The target was GrlR from Acetobacter, a negative regulator of type III secretion.

Target sequence, possibly a single domain: MHMEDGLYAVNFSTANDSGSGVFYVRNNIIRGGDSGMAYFGSYSEDQNGNILGVLRISTHDSSVTSVFGPQAKDFDLIVKGQHNSGNLNLTAIAPDLGNASMKITGRRLLG

Starting binder, a 121-residue nanobody: EVQLVESGGGTVQPGGSLRLSCEVSGTLFRILIMGWDRQAPGKQRELVATITSGGYTDYADSVKGRFAISRDKDKNTVYLEMNNLKPEDTAVYYCDVWLVNRRTGEPYKSWGQGTQVTVSS

The site lay mostly on the target's β-strands, where hydrophobic Leu52, Val54, Ile78 and Ile93 were joined by polar Ser42 and charged Arg56, Asp76 and Lys80. Numbering is sequential along each chain and follows no antibody scheme. All structures and binding effects here were model predictions, and experiments might show otherwise.

## Variant 1

Replacing binder Gly54 with Val in CDR2 appeared to improve predicted binding greatly. Glycine had made no lasting contact, whereas valine rested against target Pro95 and Asn99, probably burying more nonpolar surface. The replacement was kept.

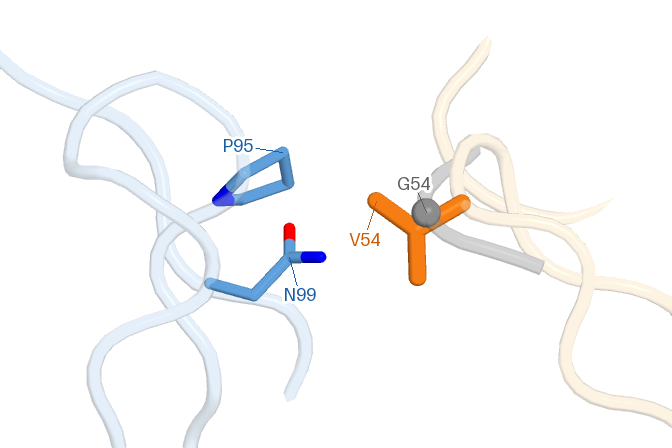
Gly54 to Val, with the old residue in gray, the new side chain in orange and target Pro95 and Asn99 in blue. In every panel, a dashed line is a polar contact in that particular model; the description keeps to bonds found in a majority of the models.

## Variant 2

As a result of binder Tyr56 to Phe in CDR2 and Val100 to Ile in CDR3, predicted affinity increased. Either ring lay against target Ile93. Valine had only grazed target Asp76, while the longer isoleucine pressed against it and Arg56. That reach may have helped, though neither replacement was tested alone. Both were kept.

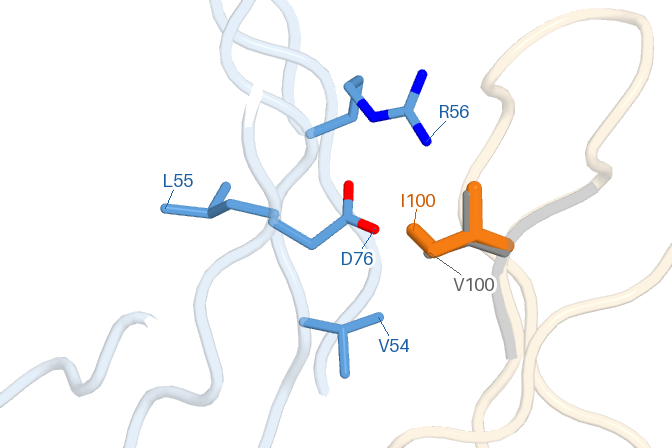
Val100 to Ile, beside target Arg56 and Asp76.

## Variant 3

It seemed that binder Thr50 to Leu in CDR2 and Asn101 to Gln in CDR3 left predicted affinity lower. Leucine met target Leu52 more fully than threonine had, and position 101 made no lasting contact either way. These contacts did not explain the decline, and variant 2 remained the best design so far.

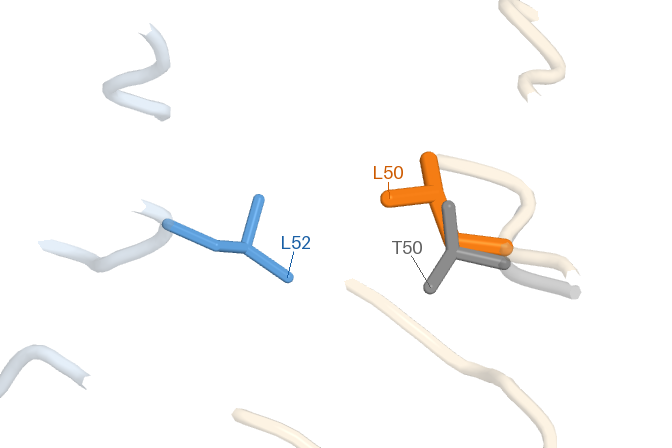
Thr50 to Leu, beside target Leu52.

## Variant 4

With Ile100 changed to Asp, the binder was predicted to bind far worse. Aspartate traded isoleucine's packing for a salt bridge to target Arg56, but sat near the likewise negative target Asp76. Binder Pro107 also lost contact with target Phe40 and Gly41. Repulsion and lost packing probably outweighed the bridge, and Ile100 stayed.

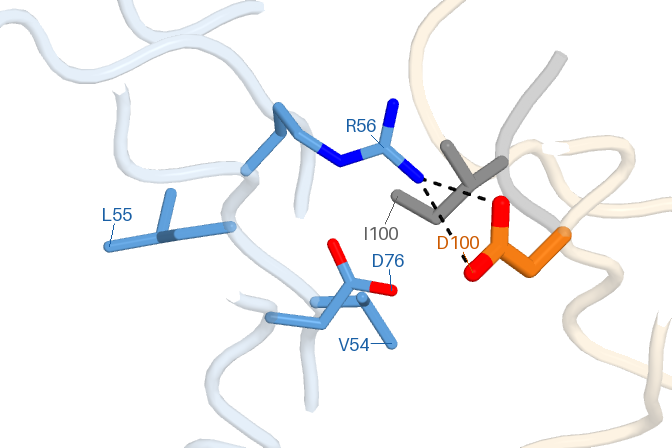
Ile100 to Asp, beside target Arg56 and Asp76.

## Variant 5

Binder Val54 to Asp, with Gly105 to Arg and Glu106 to Leu in CDR3, appeared to impair predicted binding. Asp54 hydrogen-bonded to target Asn99 but lost valine's packing. Arg105 gained salt bridges to target Asp74 and Asp76 and a backbone hydrogen bond to target Arg56, while crowding that residue's positive charge. Leu106 exchanged a salt bridge with target Arg31 for contact with Phe40.

Binder Phe56 and Ile100 also lost contact with target Ile93 and Arg56, respectively. The losses apparently outweighed the gains, and nothing was kept.

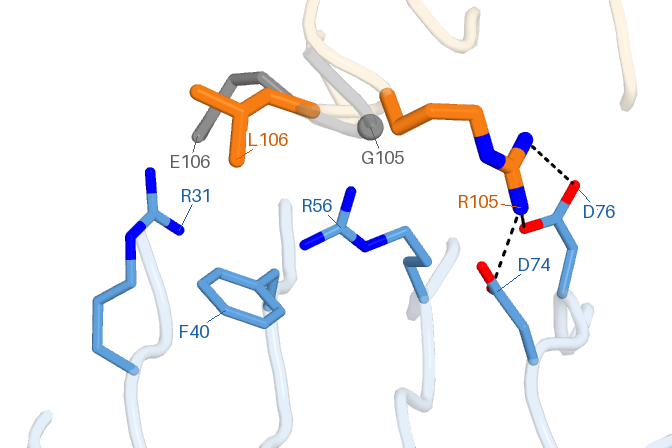
Gly105 to Arg and Glu106 to Leu, among target Arg31, Phe40, Arg56, Asp74 and Asp76.

## Variant 6

As a result of binder Ile33 to Met in CDR1, Ile100 to Asn and Glu106 to Asp, predicted affinity fell sharply. Ile33 had nestled against target Leu52, Val54 and Ile78. The variant could not be placed reliably on the target, leaving the cause unresolved, and it was dropped.

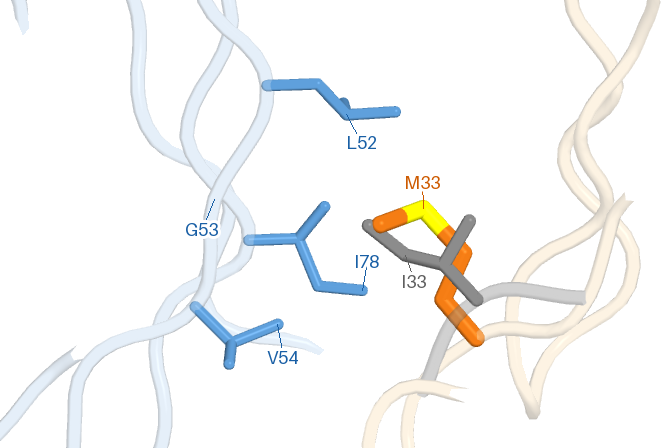
Ile33 to Met, near target Leu52, Val54 and Ile78.

## Variant 7

It seemed that binder Leu99 to Lys, Gly105 to Lys and Pro107 to Leu, all in CDR3, left predicted affinity much lower. Leu99 and Gly105 had brushed target Val54 and Arg56, respectively. Added positive charge might have suited that area poorly, but the modelled complex was too uncertain to tell. None was kept.

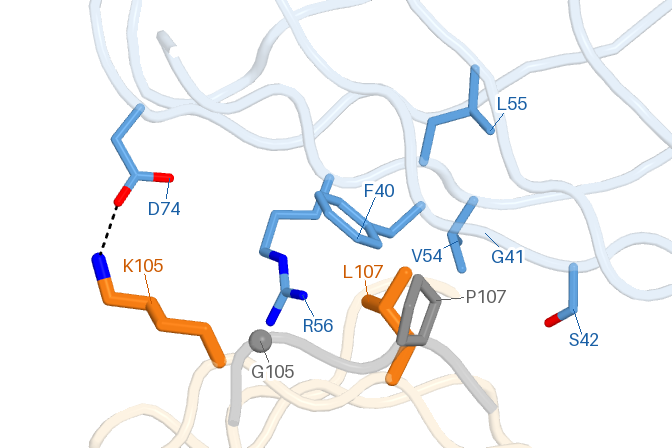
Pro107 to Leu and Gly105 to Lys, near target Phe40, Gly41 and Arg56.

## Variant 8

With Ile33 to Thr, Thr52 to Asn in CDR2 and Pro107 to Tyr in place, the binder was expected to bind far worse. The original residues had all packed against the target, the first two at Ile78. No dependable binding arrangement emerged to show which loss mattered, and all three were restored.

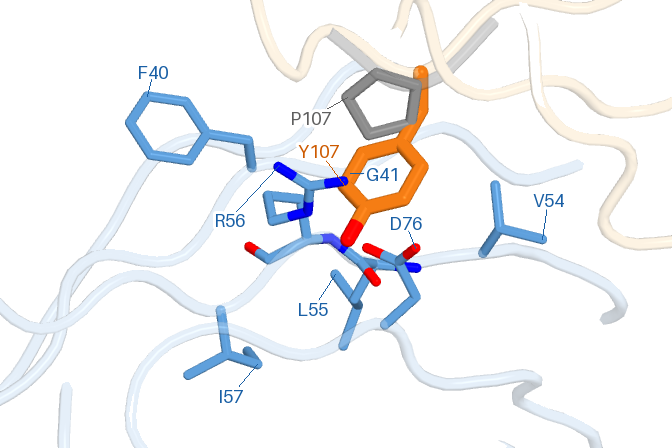
Pro107 to Tyr, overlaid on the earlier design's pose, near target Phe40, Gly41 and Arg56.

## Variant 9

Binder Leu99 to Ile and Glu106 to Arg appeared to weaken predicted binding. Position 99 still only skimmed target Val54. The charge reversal at 106 turned a salt bridge with target Arg31 into a meeting of positive charges, the likelier cause. Neither was kept.

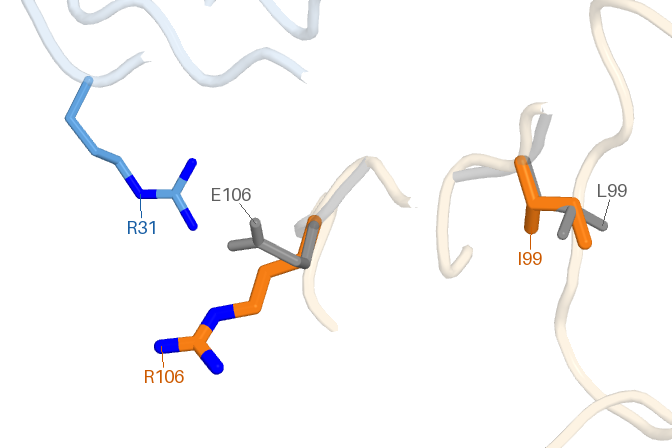
Glu106 to Arg and Leu99 to Ile, with target Arg31.

## Variant 10

As a result of binder Arg30 to Ser in CDR1, Val54 to Phe and Tyr108 to Arg in CDR3, computed affinity dropped steeply. Serine lost arginine's salt bridges to target Asp76 and Asp96. Phe54 additionally reached target Ile78 and Ile93, but binder Phe56 lost Ile93, perhaps through crowding. Position 108 stayed marginal to target Ser42. The variant was discarded.

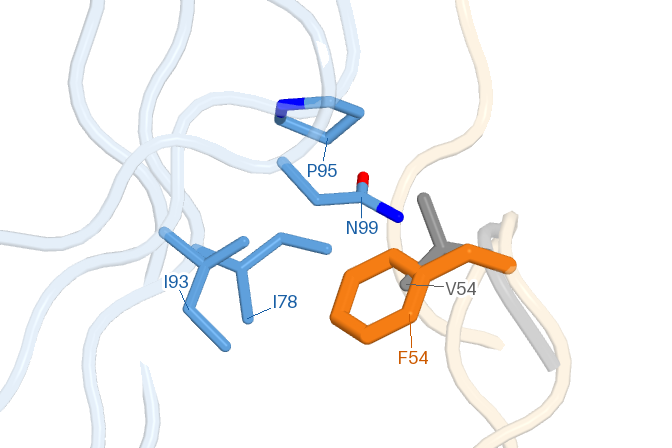
Val54 to Phe, among target Ile78, Ile93, Pro95 and Asn99.

## Variant 11

It seemed that binder Arg30 to Asn and Ser53 to Met in CDR2 left predicted affinity far lower. The pair removed a salt-bridging charge and added bulk where serine had lightly touched target Ile78 and Pro95. Without a trustworthy modelled complex, the cause stayed open. Variant 2 remained the best design so far.

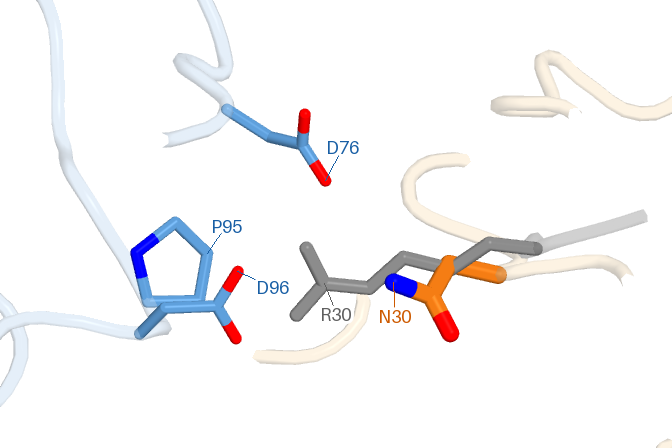
Arg30 to Asn, near target Asp76, Pro95 and Asp96.

## Variant 12

With Arg30 to Asn, Phe56 to Gln and Pro107 to Asp in place, the binder was predicted to bind better. Asn30 made a hydrogen bond to target Asp76 instead of salt bridges, and Gln56 only grazed target Ile78, Lys80 and Ile93. Asp107 left target Phe40, retained Gly41, reached Val54 and hydrogen-bonded to Ser42, whose hydroxyl suits a carboxylate.

Elsewhere, binder Val54 gained target Ile93 and binder Ile100 gained target Val54, while binder Ile33 lost target Ile78. No single replacement could be credited, and all three entered the best design so far.

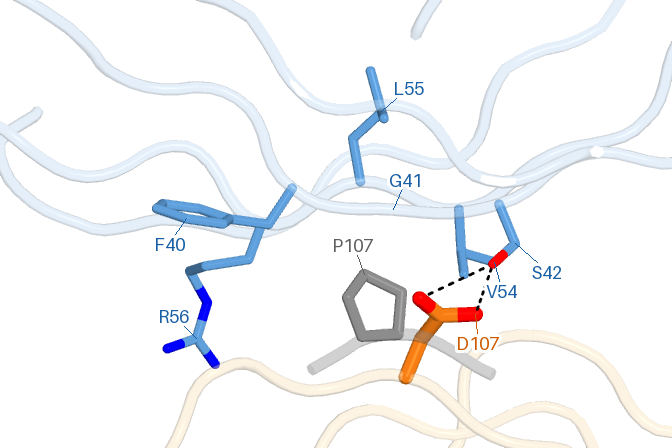
Pro107 to Asp, near target Phe40, Gly41, Ser42 and Val54.

## Variant 13

Binder Thr52 to Ile and Gly105 to Asp appeared to impair predicted binding severely. Thr52 had leaned on target Ile78, and Gly105 had skirted target Phe40 and Arg56. Larger side chains may have fitted poorly, but their placement was unreliable. Neither was kept.

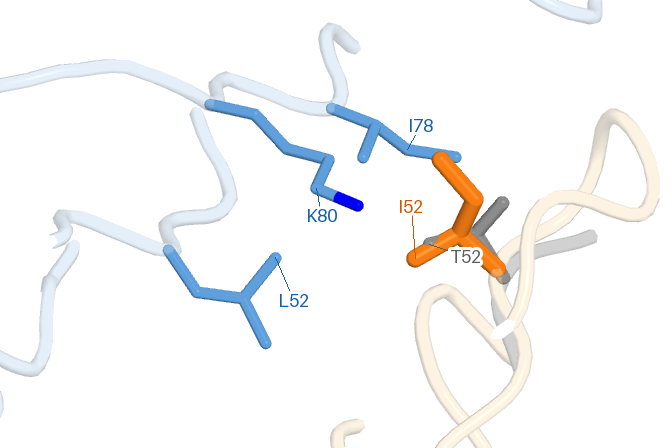
Thr52 to Ile, overlaid on the earlier design's pose, near target Leu52, Ile78 and Lys80.

## Variant 14

As a result of binder Leu32 to Trp in CDR1 and Trp98 to Gly in CDR3, predicted affinity decreased greatly. Leu32 had contacted target Val54, Asp76 and Ile78, while Trp98 had covered target Ser42, Tyr43 and Leu52 through Val54. Removing that broad ring was plausibly costly, though no credible complex emerged to show it. Both were reverted.

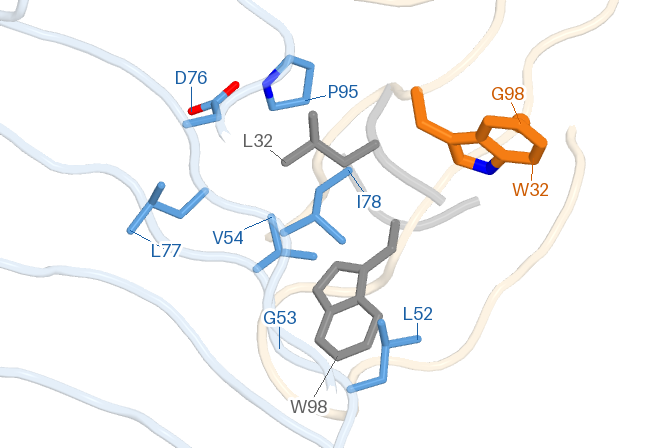
Leu32 to Trp and Trp98 to Gly, near target Leu52, Val54, Asp76 and Ile78.

## Variant 15

It seemed that binder Val54 to Ser left predicted affinity much lower. Serine retained target Ile93 but lost Pro95 and Asn99, suggesting that this patch needed valine's branched, nonpolar surface. Valine stayed.

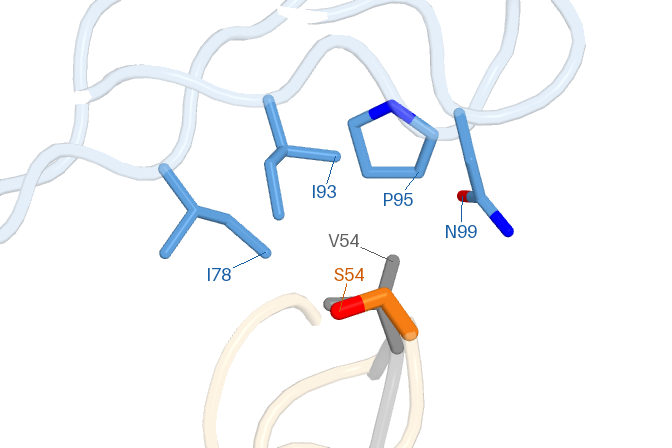
Val54 to Ser, beside target Ile93, Pro95 and Asn99.

## Variant 16

With Asp107 changed to Glu, the binder was expected to bind far worse. Glutamate still touched target Gly41 and hydrogen-bonded to Ser42, but lost target Val54. Binder Val54 also lost target Asn99, although binder Thr50 gained target Leu52. With charge unchanged, the extra length probably disturbed the fit. Aspartate stayed.

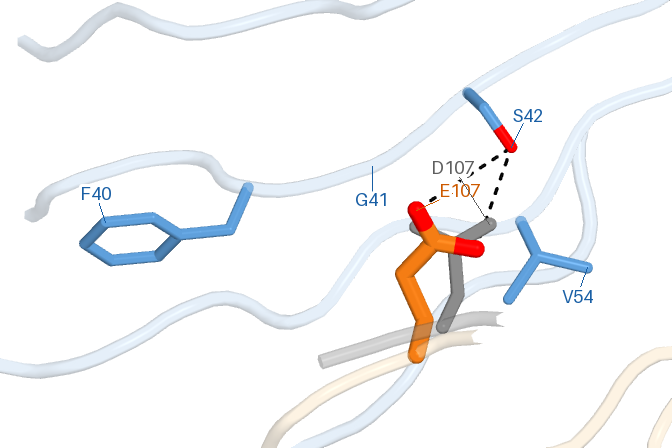
Asp107 to Glu, beside target Gly41, Ser42 and Val54.

## The resulting design

Variant 12 was the best overall, with far better predicted binding than the start. It carried Arg30 to Asn, Gly54 to Val, Tyr56 to Gln, Val100 to Ile and Pro107 to Asp.

Final sequence: EVQLVESGGGTVQPGGSLRLSCEVSGTLFNILIMGWDRQAPGKQRELVATITSVGQTDYADSVKGRFAISRDKDKNTVYLEMNNLKPEDTAVYYCDVWLINRRTGEDYKSWGQGTQVTVSS

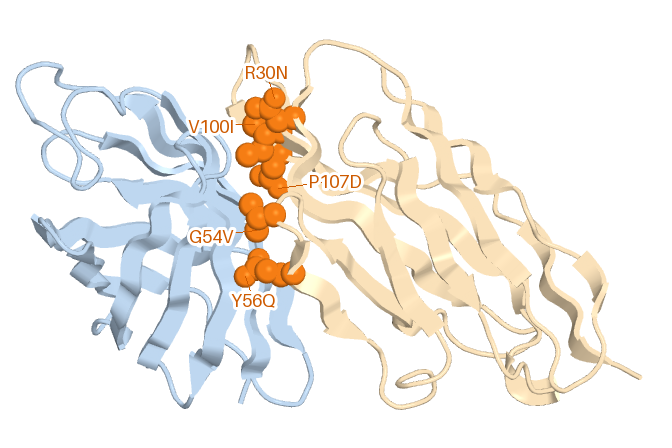
The final complex, with the target in pale blue, the binder in pale orange and side chains differing from the start as orange spheres.

The predictions favored a hydrophobic center, with binder Leu32, Ile33 and Trp98 together covering target Leu52, Val54 and Ile78. Around it, binder Thr52 met target Ile78, binder Asp58 paired with target Lys80, and binder Asn30 hydrogen-bonded to target Asp76, though none of these positions was tested alone.

Single replacements gave the clearest preferences in the binder: nonpolar valine over glycine or serine at 54, isoleucine over aspartate at 100, and short aspartate over glutamate at 107. Combined replacements argued more tentatively against removing Trp98, altering Ile33 or Thr52, or placing positive charge beside target Arg31. Overall, the predictions favored preserving close packing over trading it for new salt bridges.